The surface this binder covers is a stretch of helix, the loop that leads into it, a neighbouring loop and the tail end of the chain. It belongs to a bacterial acylphosphatase, and it offers a mixture of aromatic rings, positively charged arginines and exposed backbone.

The target's sequence is: MHIARYFLISGRVQGVGYRYFAMRAANHYQLSGYVRNLISGQVEIIVEGQREAIEGFKKELAAGPYHAQVVQLEEKVLEISGRYQGFRIDY

The starting design, a minibinder of 91 residues, is: GKVKDYVFGGGNKDISVFAVKKGDRLVVRIDLPKAKTQKEYIFPVPEIESVEDLKDIVYYLVDMYVEEVKKKMPNIKINLPFELKVKEVER

Folding the sequences together gives this model.
Amino acid sequence: MHIARYFLISGRVQGVGYRYFAMRAANHYQLSGYVRNLISGQVEIIVEGQREAIEGFKKELAAGPYHAQVVQLEEKVLEISGRYQGFRIDY
Amino acid sequence: GKVKDYVFGGGNKDISVFAVKKGDRLVVRIDLPKAKTQKEYIFPVPEIESVEDLKDIVYYLVDMYVEEVKKKMPNIKINLPFELKVKEVER
Repeated sequence: MHIARYFLISGRVQGVGYRYFAMRAANHYQLSGYVRNLISGQVEIIVEGQREAIEGFKKELAAGPYHAQVVQLEEKVLEISGRYQGFRIDY
Repeated sequence: GKVKDYVFGGGNKDISVFAVKKGDRLVVRIDLPKAKTQKEYIFPVPEIESVEDLKDIVYYLVDMYVEEVKKKMPNIKINLPFELKVKEVER
């Protein structure tokens, strides 16, 4: 089933390789969307793709790369937009 | 704006990391003394100027290399994390 999700990642998650980690995971799961750093210190992610792929991706996000410390992962259901080609880091 | 160059350094007993950002390239050298191996990455960084974004890439490359080495040497123990320090360099 093709779905869309918004994730908000809190913790020590900026400047620690998180965005590239997320992009690598999204590409592995063939997801589209983007990742970006927020002024708040959080990382924001939007993904579209298969439900089971997004569940695997979410587990990767909760773990994070070696240098990150994920304190909280918030998830929201989104309507499919279909507007993303691949997965990008939005600087 | 003028393109700035940076030197990054960091590590601990298990890992040594040195990176240089010059122009649109980031060169990252990673030494793993316990594994008796090292790796150099040349990573393109066009239009990437912030220290935080550059640190993000350096940490990501370290994590990738450490994962690669652990696959080849499953019993090796490499202590992470470490802090990167940065210095701006005049061209």

On the target, the helix supplies Y18, R19, Y20, F21 and R24, and the loop before it runs through G15, V16 and G17. The neighbouring loop holds P65, Y66 and H67, and Y91 ends the chain. The binder lays its first helix across this patch, flanked by a strand and loops of its own.

Every structure and binding outcome described here is computed, and none has been measured. A script chooses the swaps, and each trial is compared with the parent, meaning the best design up to that point.

Trial 1 makes the swap D56W in the binder's helix, and it is predicted to diminish binding sharply. In the parent, D56 accepts hydrogen bonds from the target's backbone at V16, G17 and Y18 and forms a salt bridge with the target's R19. A run of backbone NH groups at the start of a helix is a classic nest for a negative charge. Tryptophan is uncharged and far bulkier, so it probably cannot use that nest, and the variant cannot be reliably placed on the target.

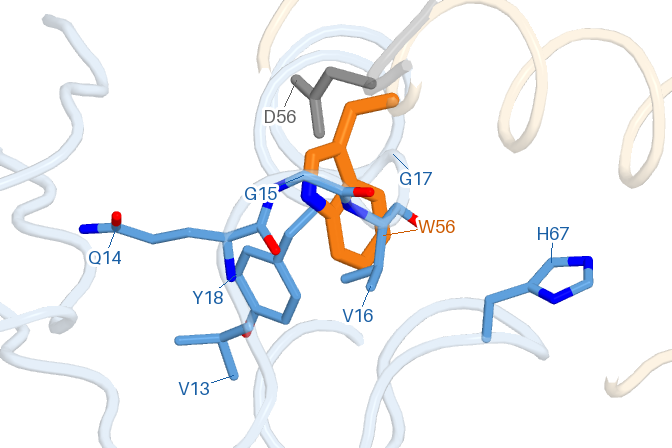
D56W, with the variant laid onto the parent's pose, shows the old side chain in gray, the new one in orange and target residues, including V16, G17 and Y18, in blue. The close-ups each come from a single predicted structure, whose polar contacts are dashed; the discussion ignores those that don't recur across predictions.

Trial 2 combines K55M, Y60R and D63E, all in the same helix. Predicted binding falls steeply. The binder's K55 only grazes the target's G15, but Y60 rests against the target's Y20, F21 and R24, and D63 hydrogen bonds to H67 and the backbone of Y66. Arginine at 60 would bring a positive charge close to R24, while glutamate at 63 may overshoot its partners. No convincing complex emerges, and the blame cannot be divided among the swaps.

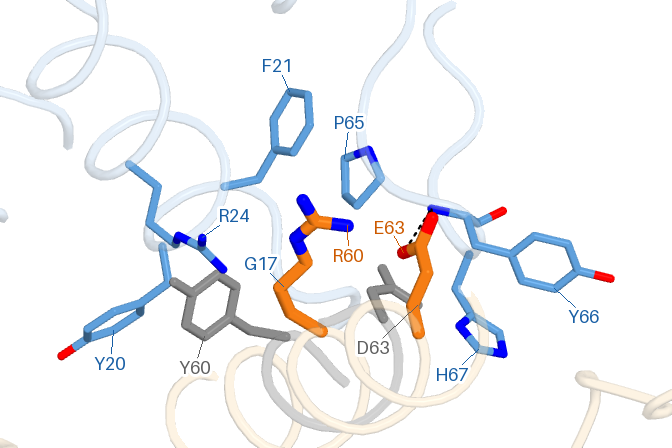
Y60R and D63E are shown with the target's Y20, F21, R24, Y66 and H67.

In trial 3, the helix swaps D53E, Y59R and D63S are likewise expected to diminish binding greatly. The parent's D53 pairs with the target's R19 and touches Y91, while its Y59 covers the target's G15, V16 and H67. The variant lengthens the first, trades the second's ring for a flexible cation, and leaves a short, neutral serine where D63 meets Y66 and H67. Any of these could matter, and with no dependable pose they cannot be told apart.

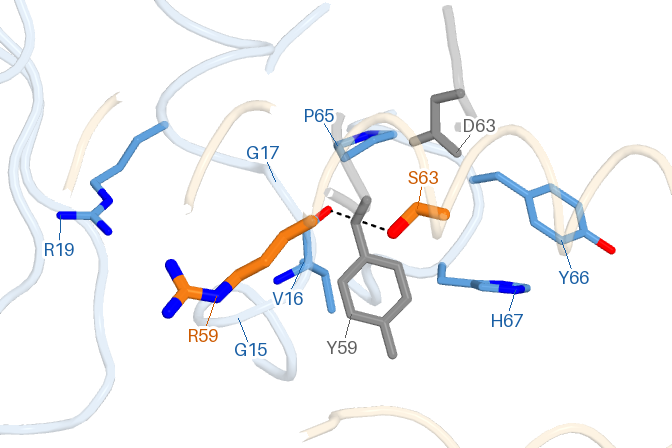
Y59R and D63S appear beside the target's G15, V16, Y66 and H67.

Trial 4 brings E52Q, V66H and E67M to the helix and leaves predicted binding about where it was. The binder's Q52 gains a hydrogen bond to the target's Q14, and its position 66 has no lasting contact with either side chain. M67 gives up the salt bridge that E67 makes with the target's R24. Either gains and losses cancel or these contacts count for little. The starting design remains the parent.

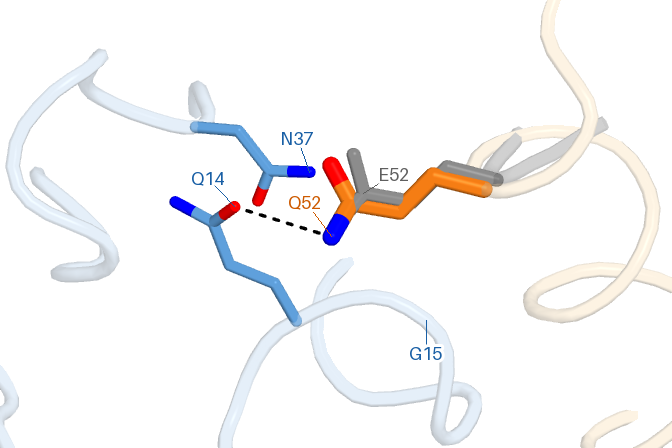
E52Q is drawn with the target's Q14, G15 and N37.

Trial 5 tests D56E alone, which is predicted to diminish binding. Glutamate keeps the charge but carries it one carbon farther from the binder's helix, and the resulting pose is uncertain. The nest at the target's V16, G17 and Y18 seems to need the right reach as well as the right charge, although this loss is smaller than the one with tryptophan.

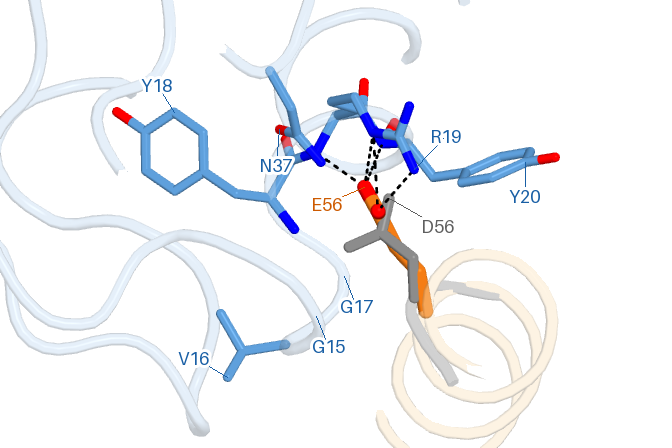
D56E is shown against the target's stretch from G15 to Y20.

With trial 6 comes F82I, in a binder loop, and it is predicted to boost binding. Phenylalanine simply leans on the target's H67. Isoleucine keeps that contact and adds a hydrogen bond to H67 through its own backbone. Nearby, the binder's D63 gains a hydrogen bond to the backbone of H67, and its V66 meets the target's Y66. The smaller side chain may let the binder settle closer to this target loop. F82I is carried forward in the new parent.

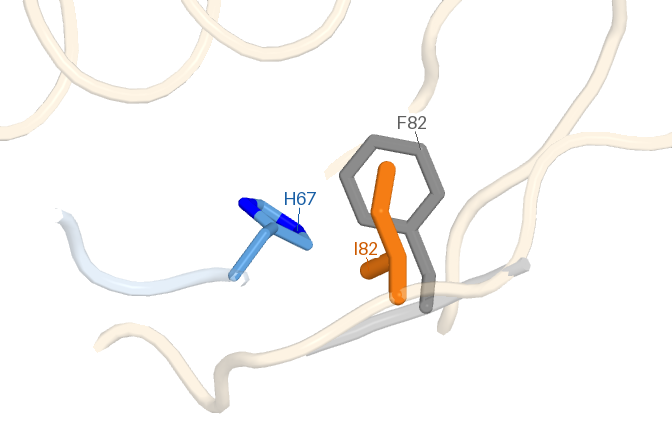
F82I is shown next to the target's H67.

Trial 7 makes F43Y on a strand, Y60F in the helix and L80M in a loop, a set expected to diminish binding. The swaps look conservative, yet each thins out a contact. Y43 hardly reaches the target's Y20, F60 keeps Y20 and R24 but loses F21, and M80 keeps Y66 but loses H67. The recently gained contacts of the binder's D63 and V66 also disappear. Small losses may be adding up, despite some new contact with the target's Q14 and Y20.

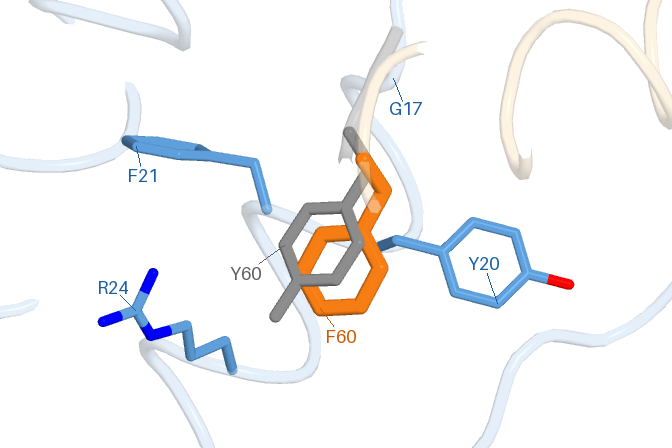
Y60F appears with the target's G17, Y20, F21 and R24.

D56N is the only swap in trial 8, and it is predicted to diminish binding severely. Asparagine is nearly the size of aspartate, but it is neutral and replaces an accepting oxygen with a donating NH2. That is a poor match for the target's backbone NH groups and rules out a salt bridge with R19. The complex loses any trustworthy arrangement. Alongside glutamate and tryptophan, this suggests that the site needs both negative charge and a short side chain.

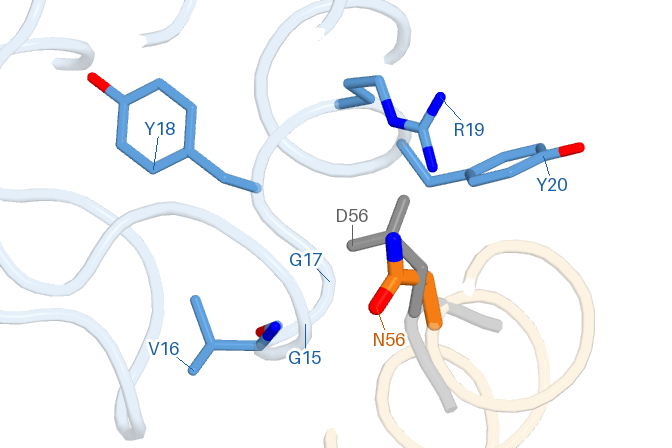
D56N is drawn beside the target's V16, G17, Y18 and R19.

Trial 9 pairs M64F with E67G in the helix, and together they boost predicted binding. The binder's M64 makes no persistent contact, whereas F64 lies against the target's R24, plausibly because an aromatic face suits arginine's flat, charged tip. G67 abandons the salt bridge to that same arginine and may make room for the ring, though neither swap is tested alone. The binder's Y60 now also reaches the target's G17, and D63 reaches P65. In exchange, D56 loses its hydrogen bond to Y18 and I82 its packing against H67. Both swaps join the parent.

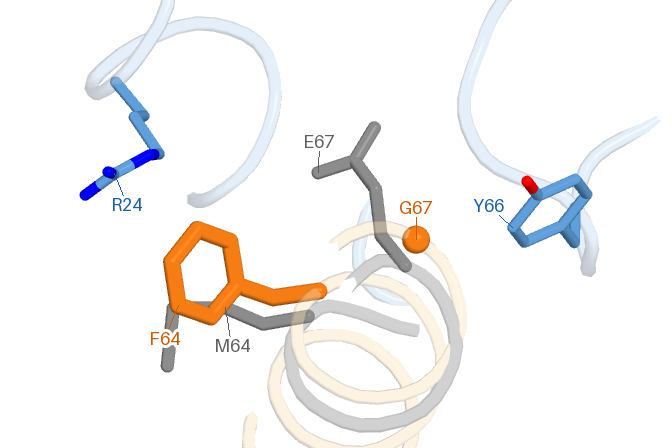
M64F and E67G are shown with the target's R24 and Y66.

Trial 10 applies Y59R and F64M, and a large drop in binding is predicted. It removes the binder ring that covers the target's V16 and H67, along with the one beside R24, and no credible pose remains. Methionine at 64 is present in earlier parents that dock, which casts suspicion on R59. Those parents also have E67, however, so the comparison is imperfect.

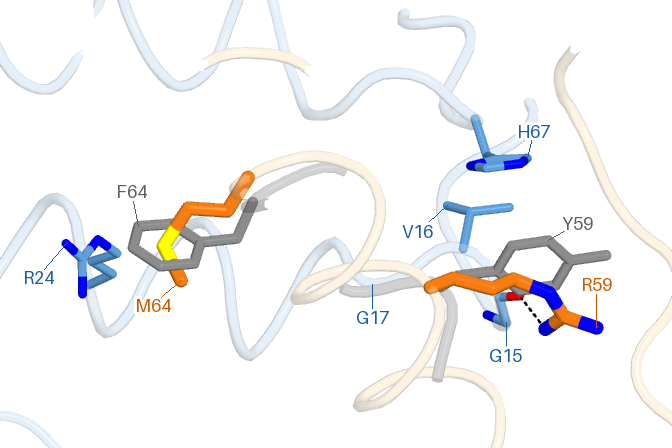
Y59R and F64M appear with the target's V16, R24 and H67.

In trial 11, the loop swaps I48D and L80I and the helix swap D53N are predicted to boost binding. The binder's I48 only skims the target's Y91, but D48 sits against it, and P46 joins in. N53 keeps its contact with Y91 and trades the salt bridge with R19 for a hydrogen bond. Across the interface, I80 keeps touching the target's Y66 and forms a backbone hydrogen bond to H67, which I82 presses against again as the binder's P81 lets go. Both edges appear better seated, though no single swap can take the credit. All three pass into the parent.

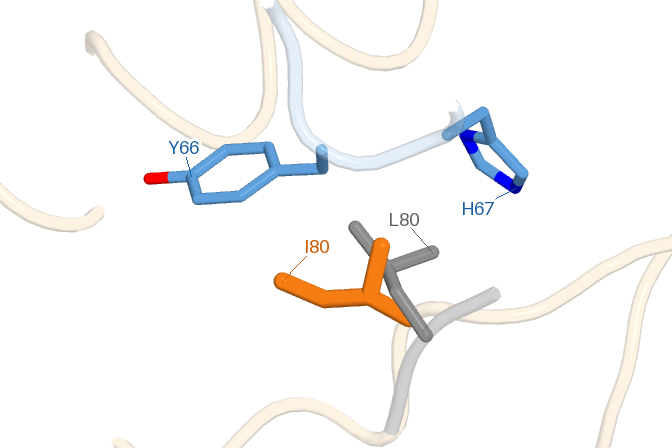
L80I is shown beside the target's Y66 and H67.

Trial 12 changes just one helix residue, Y59H, and is expected to diminish binding heavily. Histidine is still aromatic, but it is smaller and more polar than tyrosine and probably covers the target's V16 and H67 less well. The variant finds no secure placement. This isolates position 59 as important and fits the losses in the earlier variants carrying arginine there.

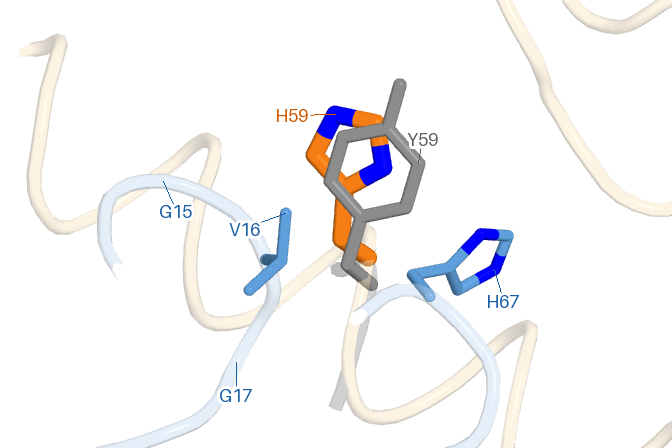
Y59H is drawn with the target's G15, V16, G17 and H67.

For trial 13, the swaps are F43E, N53D and F64L, and predicted binding is much diminished. D53 restores the salt bridge to the target's R19. However, E43 no longer holds the target's Y20, L64 fails to engage R24, and the binder's P46 and D48 come away from Y91. The recovered salt bridge does not offset the rest, and the two missing rings are plausible culprits.

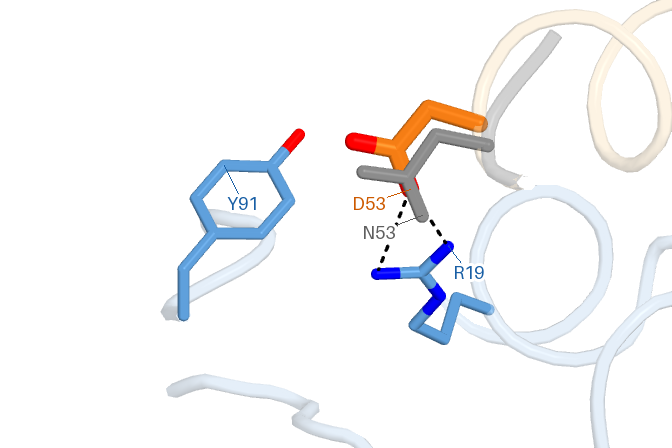
N53D appears with the target's R19 and Y91.

Trial 14 groups F43M, Y59R and F64L, which are also predicted to diminish binding by a wide margin. With these rings gone, the binder shifts on the target. M43 scarcely meets Y20, R59 touches G15 in place of V16 and H67, and L64 leaves R24 and just brushes Y66. The binder's E52 and N53 make new contacts with the target's Y91, but N53 loses R19 and D56 loses its hydrogen bond to V16. The rings may help hold the polar groups in register.

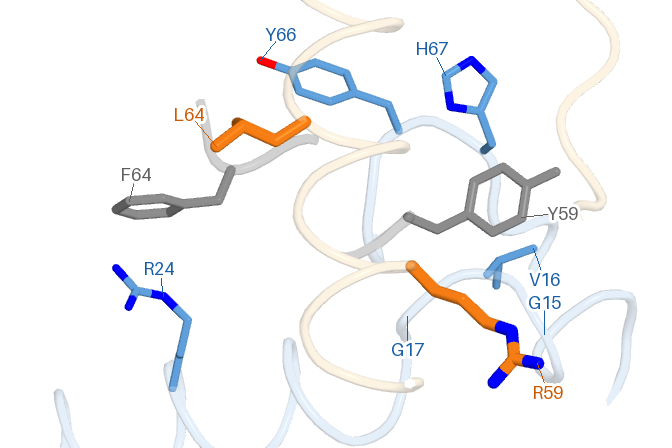
Y59R and F64L are shown with the target's G15, V16, R24, Y66 and H67.

Trial 15 makes the loop swap P46T, and the prediction is diminished binding. Proline rests against the target's Y91, while threonine makes no sustained contact, and the binder's D48 loses Y91 too. Proline offers a nonpolar ring and restricts the backbone, so it may both touch the tyrosine and shape the loop around it.

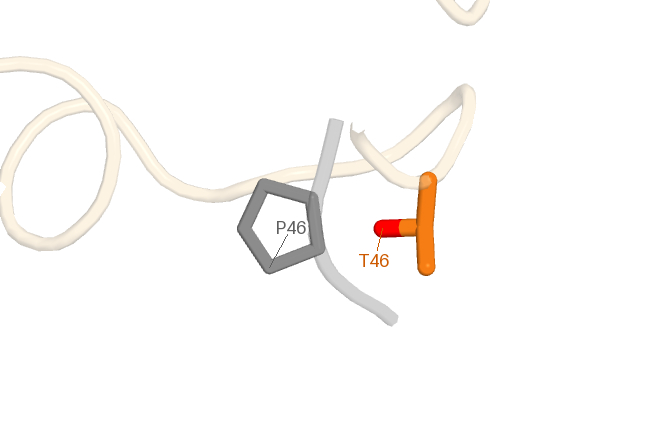
P46T is shown with the old binder laid onto the new pose, with no target residue close enough to be drawn.

Y60I, the swap in trial 16, is predicted to diminish binding drastically. The binder's tyrosine spans the target's G17, Y20, F21 and R24 in the middle of the interface. Isoleucine is hydrophobic, but short and branched, and the variant has no well-defined docked position. The site appears to need a broad, flat ring, which would also explain why the phenylalanine variant keeps a pose and the arginine variant does not, although both carry other swaps.

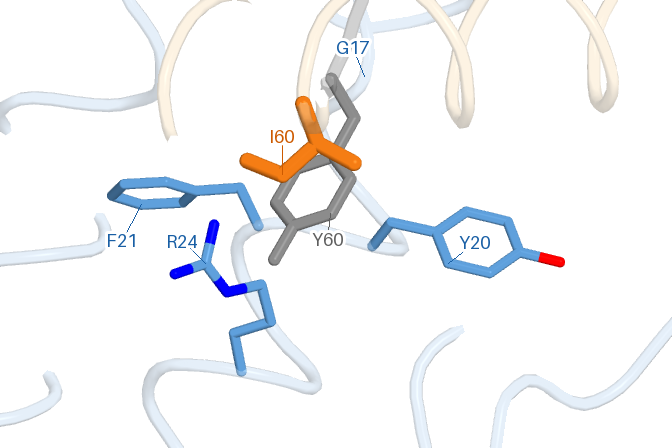
Y60I is drawn beside the target's G17, Y20, F21 and R24.

Trial 17 makes I80G in a binder loop, and predicted binding drops a long way. Glycine has no side chain to set against the target's Y66, and its backbone hydrogen bond goes to Y66 in place of H67. Farther off, the binder's Y60 loses the target's G17, and P46 and D48 lose Y91. A floppier loop with no hydrophobic support may unsettle the whole binder.

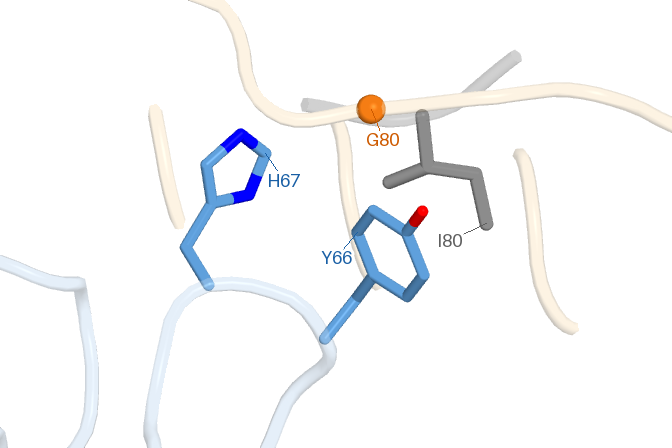
I80G appears with the target's Y66 and H67.

The best design overall is the one from trial 11, carrying I48D, D53N, M64F, E67G, L80I and F82I. It is predicted to bind far better than the starting design, and its modelled interface is a confident one.

Its sequence is: GKVKDYVFGGGNKDISVFAVKKGDRLVVRIDLPKAKTQKEYIFPVPEDESVENLKDIVYYLVDFYVGEVKKKMPNIKINIPIELKVKEVER

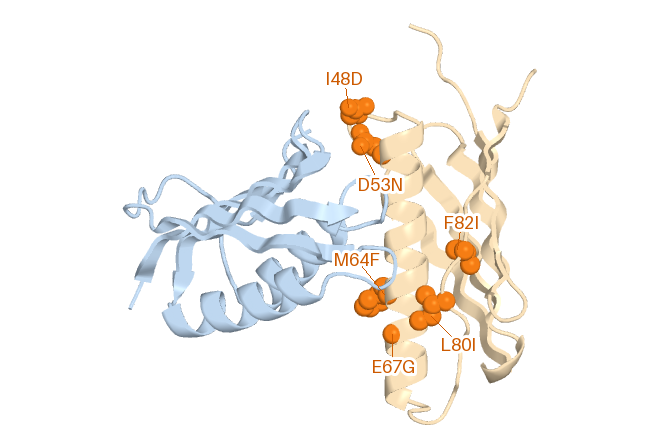
The whole final complex shows the target in pale blue and the binder in pale orange, with the side chains that differ from the start as orange spheres.

What the predictions favor against this target is a short, negatively charged side chain at binder position 56, set into the backbone nest at the target's V16 and G17 and paired with R19. Around it they favor large aromatic rings: Y59 over the target's V16 and H67, and Y60 across G17, Y20, F21 and R24. On the less direct evidence of combined swaps, they also favor F43 against the target's Y20, F64 against R24 and D63 hydrogen bonding to the loop at Y66 and H67.

At the edges, the favored designs put branched hydrophobic residues at binder positions 80 and 82, whose backbone can reach the target's H67, and keep P46 beside the target's Y91 with D48 and N53. The salt bridges from binder positions 53 and 67 appear dispensable when other contacts take their place. The changes to avoid are lengthening or neutralizing D56, replacing the central tyrosines with smaller or charged side chains, and stripping the loops of P46 or the side chain at 80.